# Side-chain requirements for a minibinder against the QdtA cupin domain

The target is a bacterial protein annotated as containing a sugar 3,4-ketoisomerase QdtA cupin domain, and the sequence used here may represent one domain of it. The site comprises a β-strand available for backbone pairing, the turn that precedes it and side chains from neighboring strands. The binder is an 83-residue miniprotein built from strands and helices.

Target sequence: MSVGKDKKTMYYNEVKEIELPKIKDLRGNLTFLEQNNHIPFPIKRVYWIYDVPGGENRGGHAFKNTSEFIIPLSGGFTVDIKRGEKKSFFQLTQTNKGLYVPAMTWRKIGSFISNSVCLVITDTEFKDNIYIRDFMEYIKIYNTL

Starting binder sequence: GEEKIRIAIFKYKVPLDPKELKDKKDKKDKEKERVWIIISHFNGKKPGDFDFLKTEEKKAKEDKEAKDVADLFKKAFGIKDEN

All structures and binding outcomes described here come from computational prediction, and none has been measured.

In the starting complex, the binder's second strand pairs with the target backbone at N29, T31, L33 and Q35. Its first strand lies against target V46, L73 and S74, while its helices reach target I23, L30 and F32. Each trial is compared with the incumbent, the best design so far, and substitutions are carried forward only when a variant replaces it.

## The paired strand and the adjoining loop

Trial 1 makes the substitution I38V in the binder's second strand, and predicted binding is essentially unchanged. Valine is one carbon smaller than isoleucine but keeps its β-branched shape and still rests against target L30. The extra carbon appears to add little in this arrangement, and the starting design remains the incumbent.

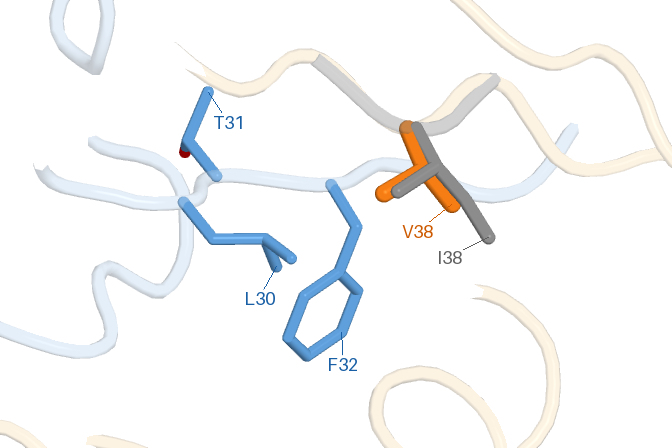
I38V is shown beside target L30, T31 and F32, with the old side chain in gray, the new one in orange and target residues in blue. Here and below, any dashes link polar atoms that lie close in one sampled model; a bond that most other predictions lack is treated as absent in the text.

In trial 2, the loop substitution F50T is computed to be neutral. The phenylalanine lies against target G28, whereas threonine has no lasting partner. Elsewhere, binder H41 loses its hydrogen bond to target T95 but meets G28, and binder F42 gains contact with target R27. These shifts may offset one another, and F50 is retained.

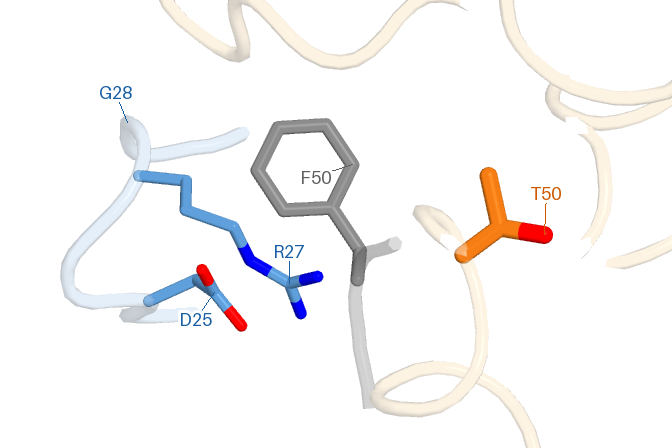
F50T is shown near target D25, R27 and G28.

Trial 3 introduces I38L, and predicted binding is stronger. Leucine keeps the contact with target L30 and also reaches F32, although binder W36 loses contact with target L33 and H38. Leucine branches farther from the backbone than isoleucine or valine, which probably lets it span these neighboring hydrophobic side chains. This variant becomes the incumbent.

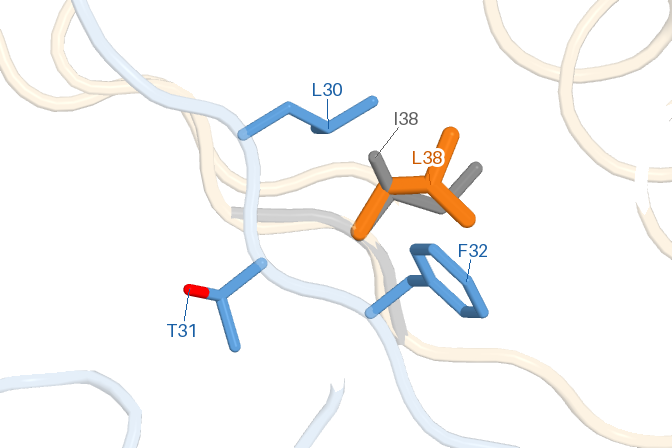
I38L is shown with target L30, T31 and F32.

Trial 4 combines I37F in the second strand with E56Y in the second helix, a pair computed to be unfavorable. Binder I37 pairs with the backbone of target L33 and fits among L33, I43 and I121, while binder E56 touches target I23. The variant adopts a different pose, with F37 against target L119 and Y56 lacking a consistent partner. Either ring may be too bulky for its place, but their effects cannot be separated.

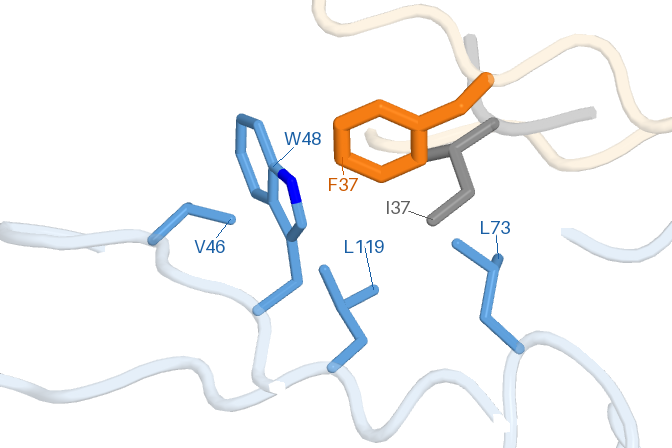
I37F is shown near target V46, W48, L73 and L119, with the old binder superimposed on the new pose.

With N43Y, in trial 5, predicted binding stays about the same. This loop position keeps its backbone hydrogen bond to target R27, although tyrosine gives up the packing that asparagine makes there. A main-chain interaction could explain the tolerance for such different side chains. The substitution is not kept.

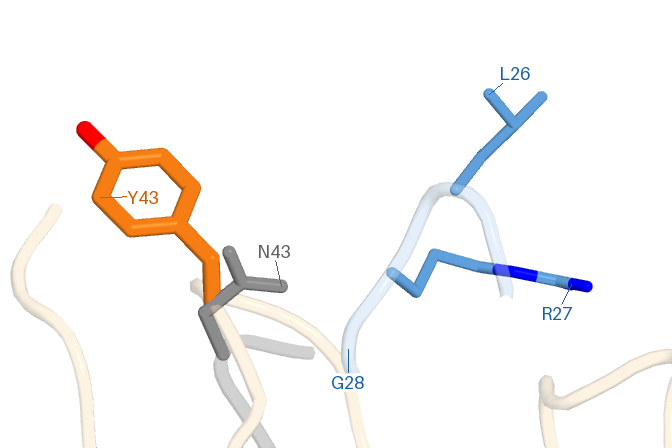
N43Y is shown beside target L26, R27 and G28.

## The hydrophobic face of the sheet and the flanking helices

Trial 6 places I7R in the binder's first strand, and predicted binding is much weaker. Isoleucine rests on target L73, but the arginine variant cannot be placed reliably on the target. A likely cause is the cost of removing water from a charged group to set it against a nonpolar surface.

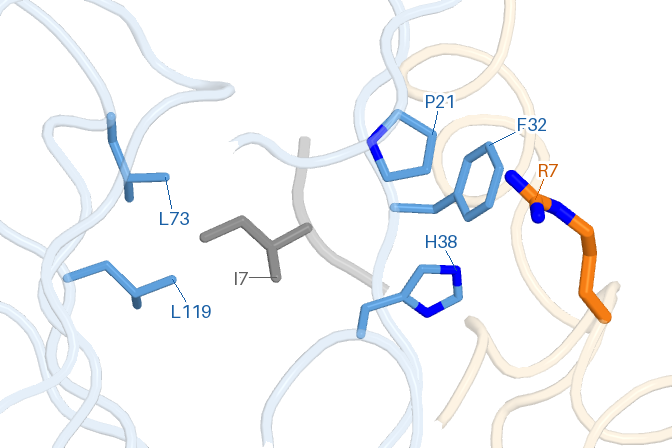
I7R is overlaid on the earlier pose, with target residues including L73 and L119.

At the same position, I7Y in trial 7 is computed to be unfavorable. Tyrosine loses the contact with target L73 and only grazes W48. Binder W36 regains target L33 and H38, and binder S40 bonds to the backbone of target N29, without making up the difference. Taken with arginine, this suggests that position 7 suits a compact aliphatic side chain.

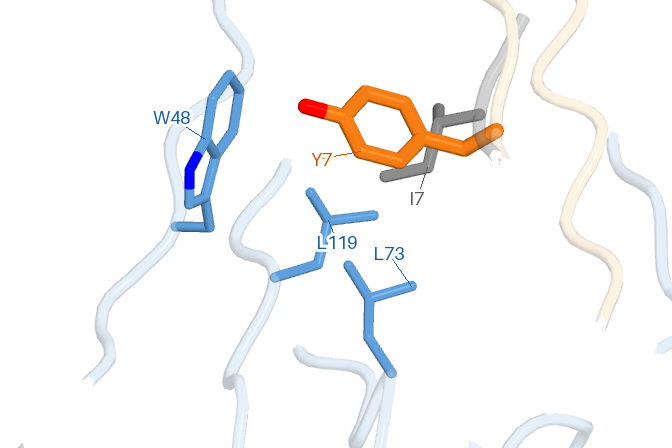
I7Y is shown with target W48, L73 and L119.

Trial 8 pairs I9H in the first strand with F73Q in the third helix, and predicted binding weakens sharply. Histidine fails to hold the contact that isoleucine makes with target V46, while glutamine still touches target L30, as phenylalanine does. The salt bridge from binder D51 to target R27 also disappears, along with contacts to target D25 and I23. Both substitutions put polar groups where hydrophobic ones met the target, so either could be responsible.

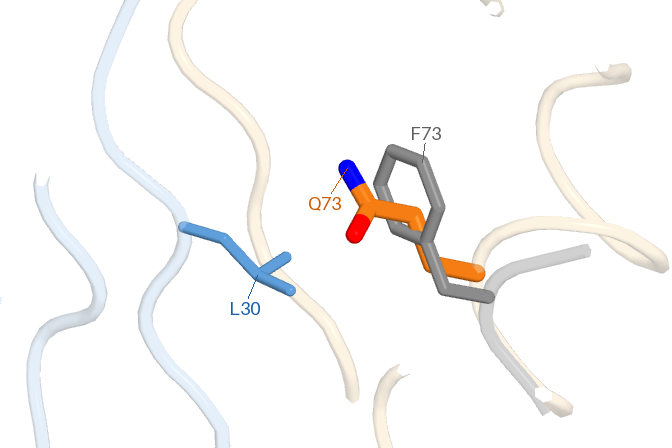
F73Q is shown beside target L30.

The substitution V35A, in trial 9, is computed to be strongly unfavorable. Binder V35 pairs with the backbone of target Q35 and nestles against Q35 and I43, whereas the alanine variant has no dependable pose. Alanine can form the same backbone bonds in principle, so the loss probably reflects its smaller packing surface and lower preference for β-structure.

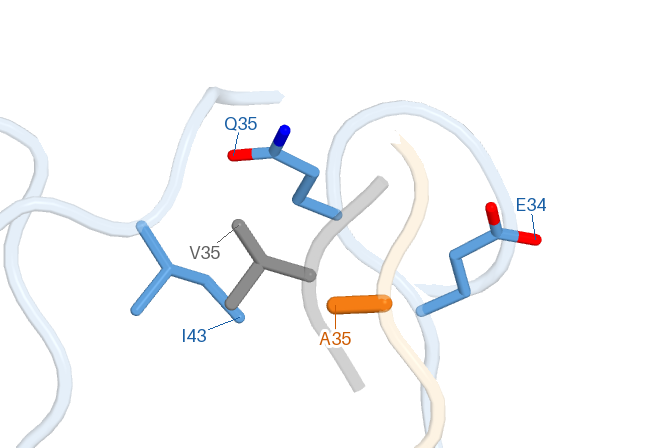
V35A is overlaid on the earlier pose, near target E34, Q35 and I43.

Trial 10 makes E56L in the second helix, which strengthens predicted binding. Both residues contact target I23, but leucine offers a wholly nonpolar side chain where glutamate carries a carboxylate, plausibly a better match for isoleucine. Binder W36 also recovers target L33 and H38, while binder I5 leaves target S74 and binder D51 approaches the like-charged target D25. The new incumbent carries I38L and E56L.

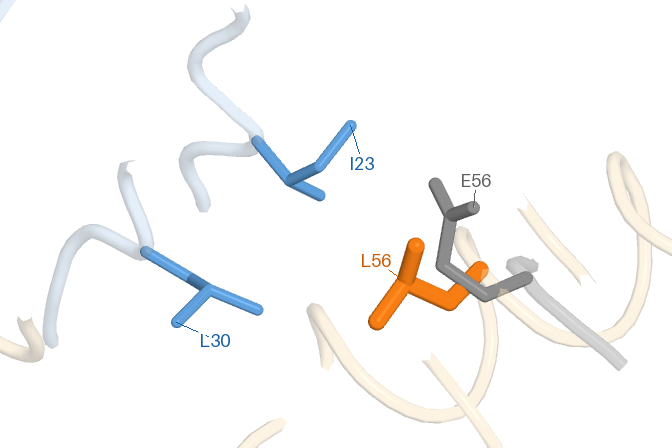
E56L is shown with target I23 and L30.

For I39N, in trial 11, predicted binding is far weaker. Binder I39 sits within the paired strand, bonding to the backbone of target T31 and lying against L73 and T95. The variant docks differently, and its asparagine makes no persistent contact. A small polar amide probably supports neither the hydrophobic packing nor the strand geometry as well as isoleucine does.

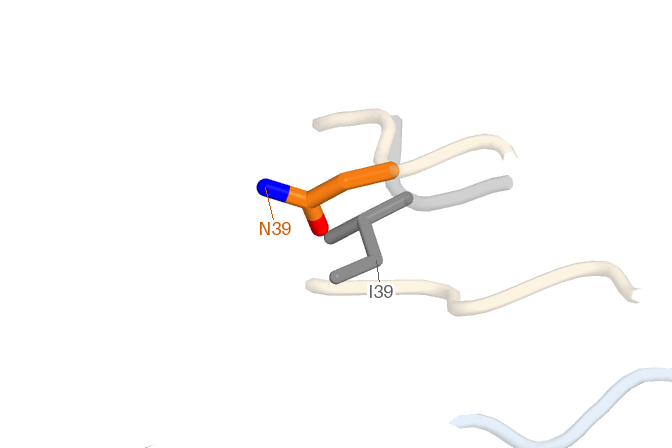
I39N is shown with the old binder superimposed on the new pose.

## The target's turn and the surface around its F32

Trial 12 combines F42K, at the end of the second strand, with D49A in the following loop, and the result is computed to be highly unfavorable. Binder F42 only brushes target R27 and G28, and binder D49 has similarly slight contact with R27, yet the variant yields no reliable complex. These contacts do not explain so large an effect. Altered binder folding or added positive charge near the target arginine might contribute.

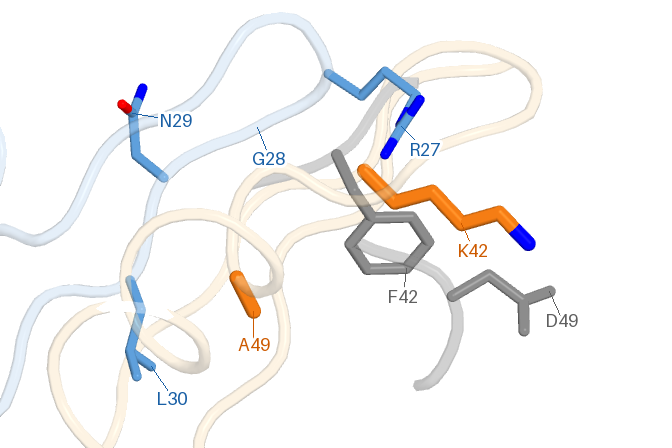
F42K and D49A are overlaid on the earlier pose, near target R27, G28, N29 and L30.

In trial 13, E65R in the third helix makes predicted binding much weaker. The glutamate lies against target F32 and forms a hydrogen bond with target H38. With arginine, the binder shifts to another pose and this position loses steady contact. A longer, positive side chain that donates hydrogen bonds is probably a poor replacement for an acceptor beside the histidine.

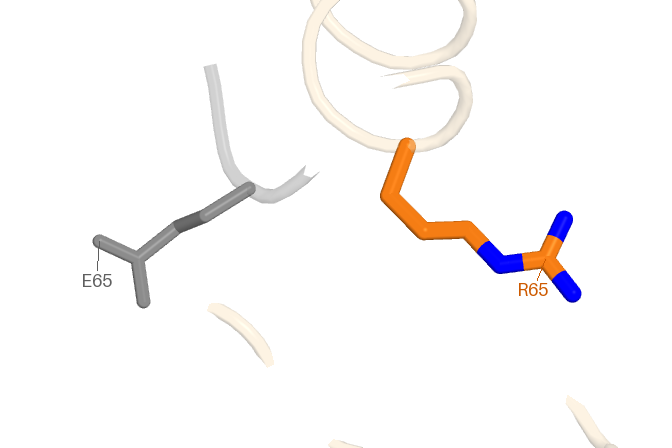
E65R is shown with the old binder aligned to the new pose.

Trial 14 introduces I5N and W36N together, a combination computed to be very unfavorable. Binder I5 touches target L73 from the first strand, and binder W36 spreads across target F32, L33, E34 and H38 from the second. No credible pose emerges with both asparagines present. Removing the broad indole surface is a plausible cause, although this trial cannot apportion the loss.

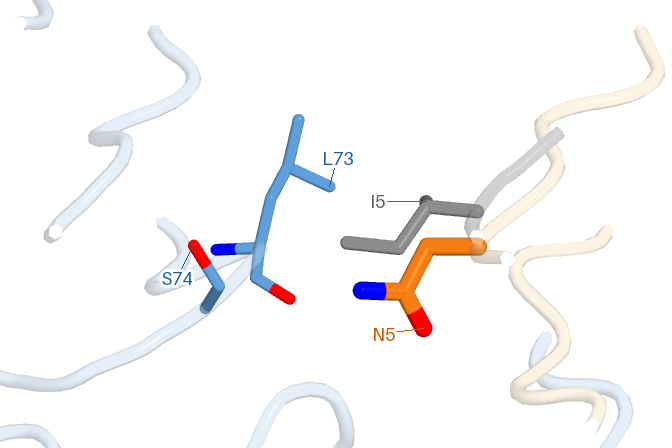
I5N is overlaid on the earlier pose, beside target L73 and S74.

The loop substitution D51H, in trial 15, gives weaker predicted binding. Aspartate forms a salt bridge with target R27 but also lies near the negative charge of target D25. Histidine removes both charge interactions, instead touching target D25, R27 and G28 and hydrogen bonding to the latter two. Binder T55 gains a bond to target D25, while binder F52 loses its hold on target I23 and D25. The lost salt bridge and F52 contacts seem to outweigh these gains.

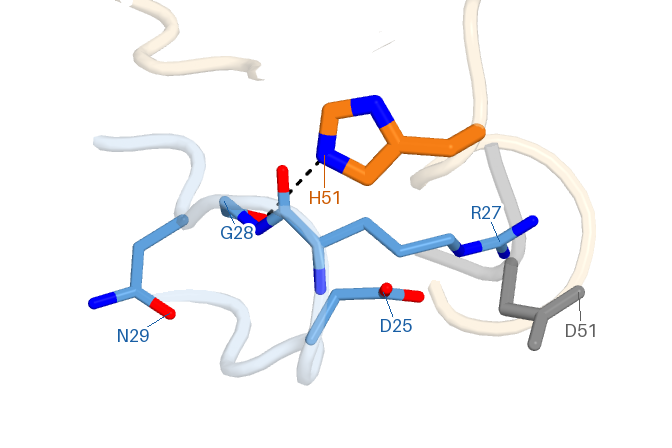
D51H is shown near target D25, R27, G28 and N29, with the old binder superimposed on the new pose.

Trial 16 tests W36K alone, and it is computed to be strongly unfavorable. Without the tryptophan that covers target F32, L33, E34 and H38, the binder has no well-defined placement. Lysine could in principle pair with target E34, but its narrow, flexible chain apparently cannot replace a flat aromatic surface. Here the loss can be assigned to position 36 itself.

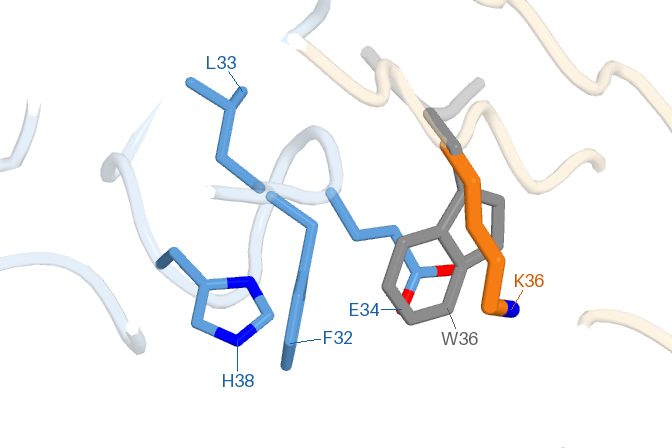
W36K is overlaid on the earlier pose, with target F32, L33, E34 and H38.

In trial 17, S40F in the second strand accompanies S43's introduction in the loop through N43S, and predicted binding is stronger. Binder S40 scarcely reaches target N29 and L30, whereas phenylalanine lies across G28, N29 and L30. Binder S43 preserves the backbone bond to target R27. Binder F52, T55 and L56 gain contacts with target K24, D25 and L30, respectively, although others lapse, including the hydrogen bond from binder H41 to target T95. The ring may fill a gap between strand and helix, but neither substitution is tested alone. Both pass into the incumbent.

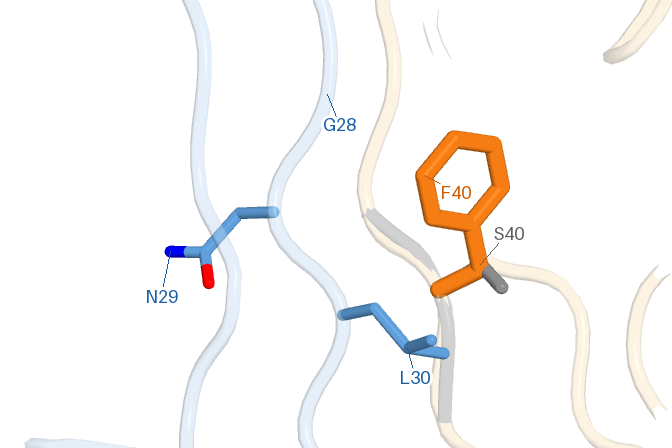
S40F is shown with target G28, N29 and L30.

Trial 18 makes the adjacent substitutions V35T and W36Y, and predicted binding falls steeply. In the incumbent these positions cover target Q35 and I43 and the patch around target F32, but the variant cannot be positioned with confidence. Threonine exchanges a methyl group for a hydroxyl, and tyrosine offers a smaller ring system. Preserving β-branching and aromatic character thus appears insufficient, at least when both residues change.

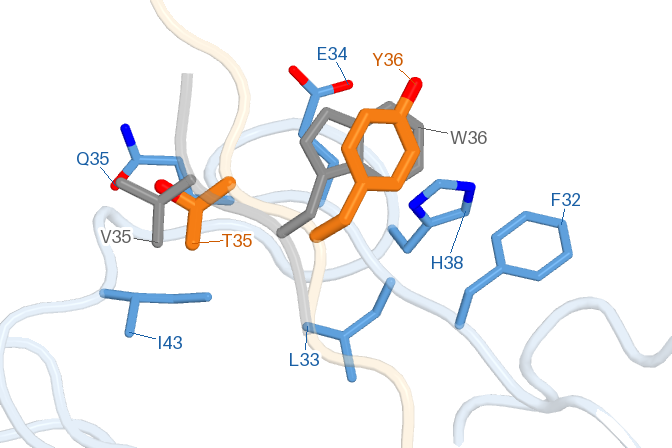
W36Y and V35T are overlaid on the earlier pose, with target residues including F32, Q35, H38 and I43.

Trial 19 places V69Y in the third helix, and it is computed to be highly unfavorable. Tyrosine retains valine's contact with target F32 and extends to target H38. However, binder W36 loses target F32, and binder F52 and T55 lose their respective packing on target K24 and hydrogen bond to D25. The larger ring probably crowds a surface that the tryptophan already occupies, and the incumbent stands.

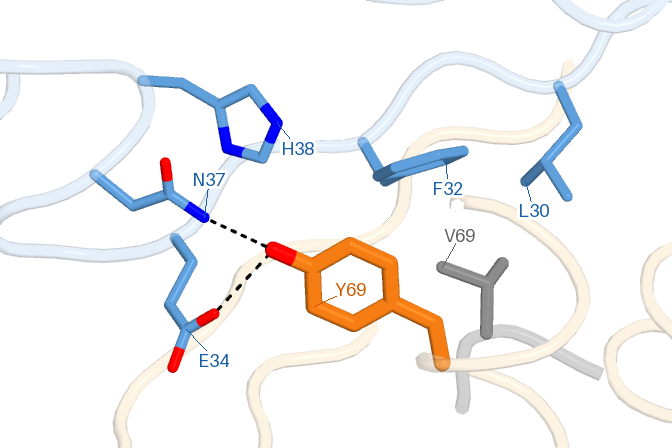
V69Y is shown among target L30, F32, E34, N37 and H38.

## The interface as a whole

The best design is the variant from trial 17, which carries I38L, S40F, N43S and E56L. Its predicted binding is much stronger than that of the starting design, and its interface is modelled with confidence.

Final binder sequence: GEEKIRIAIFKYKVPLDPKELKDKKDKKDKEKERVWILIFHFSGKKPGDFDFLKTLEKKAKEDKEAKDVADLFKKAFGIKDEN

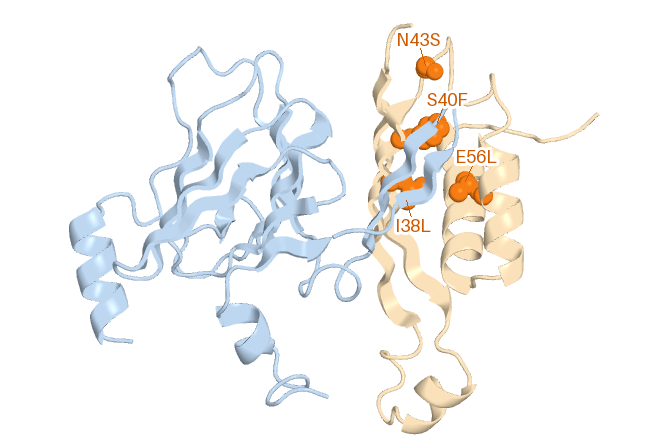
The final complex is shown with the target in pale blue, the binder in pale orange and side chains that differ from the start as orange spheres.

The predictions favor a binder strand that pairs with the target backbone from N29 to Q35 and carries hydrophobic side chains on both faces. On one face, binder V35, I37 and I39, supported by I7 and I9, present branched aliphatic groups to target L33, I43, V46, L73 and I121. On the other, the preferred binder has tryptophan at 36, leucine at 38 and phenylalanine at 40, the last tested only alongside serine at 43.

Around this strand, the predictions favor binder L56 against target I23, a compact V69 against target F32, and acidic residues at binder positions 65 and 51, near target H38 and R27 respectively. Binder loop positions 43 and 50 tolerate the replacements tried. The changes computed to be worth avoiding are polar or charged groups on the hydrophobic faces, a smaller side chain at 35, charge reversal at 65, and bulky rings at positions such as 7 and 69, where a smaller aliphatic residue already fits.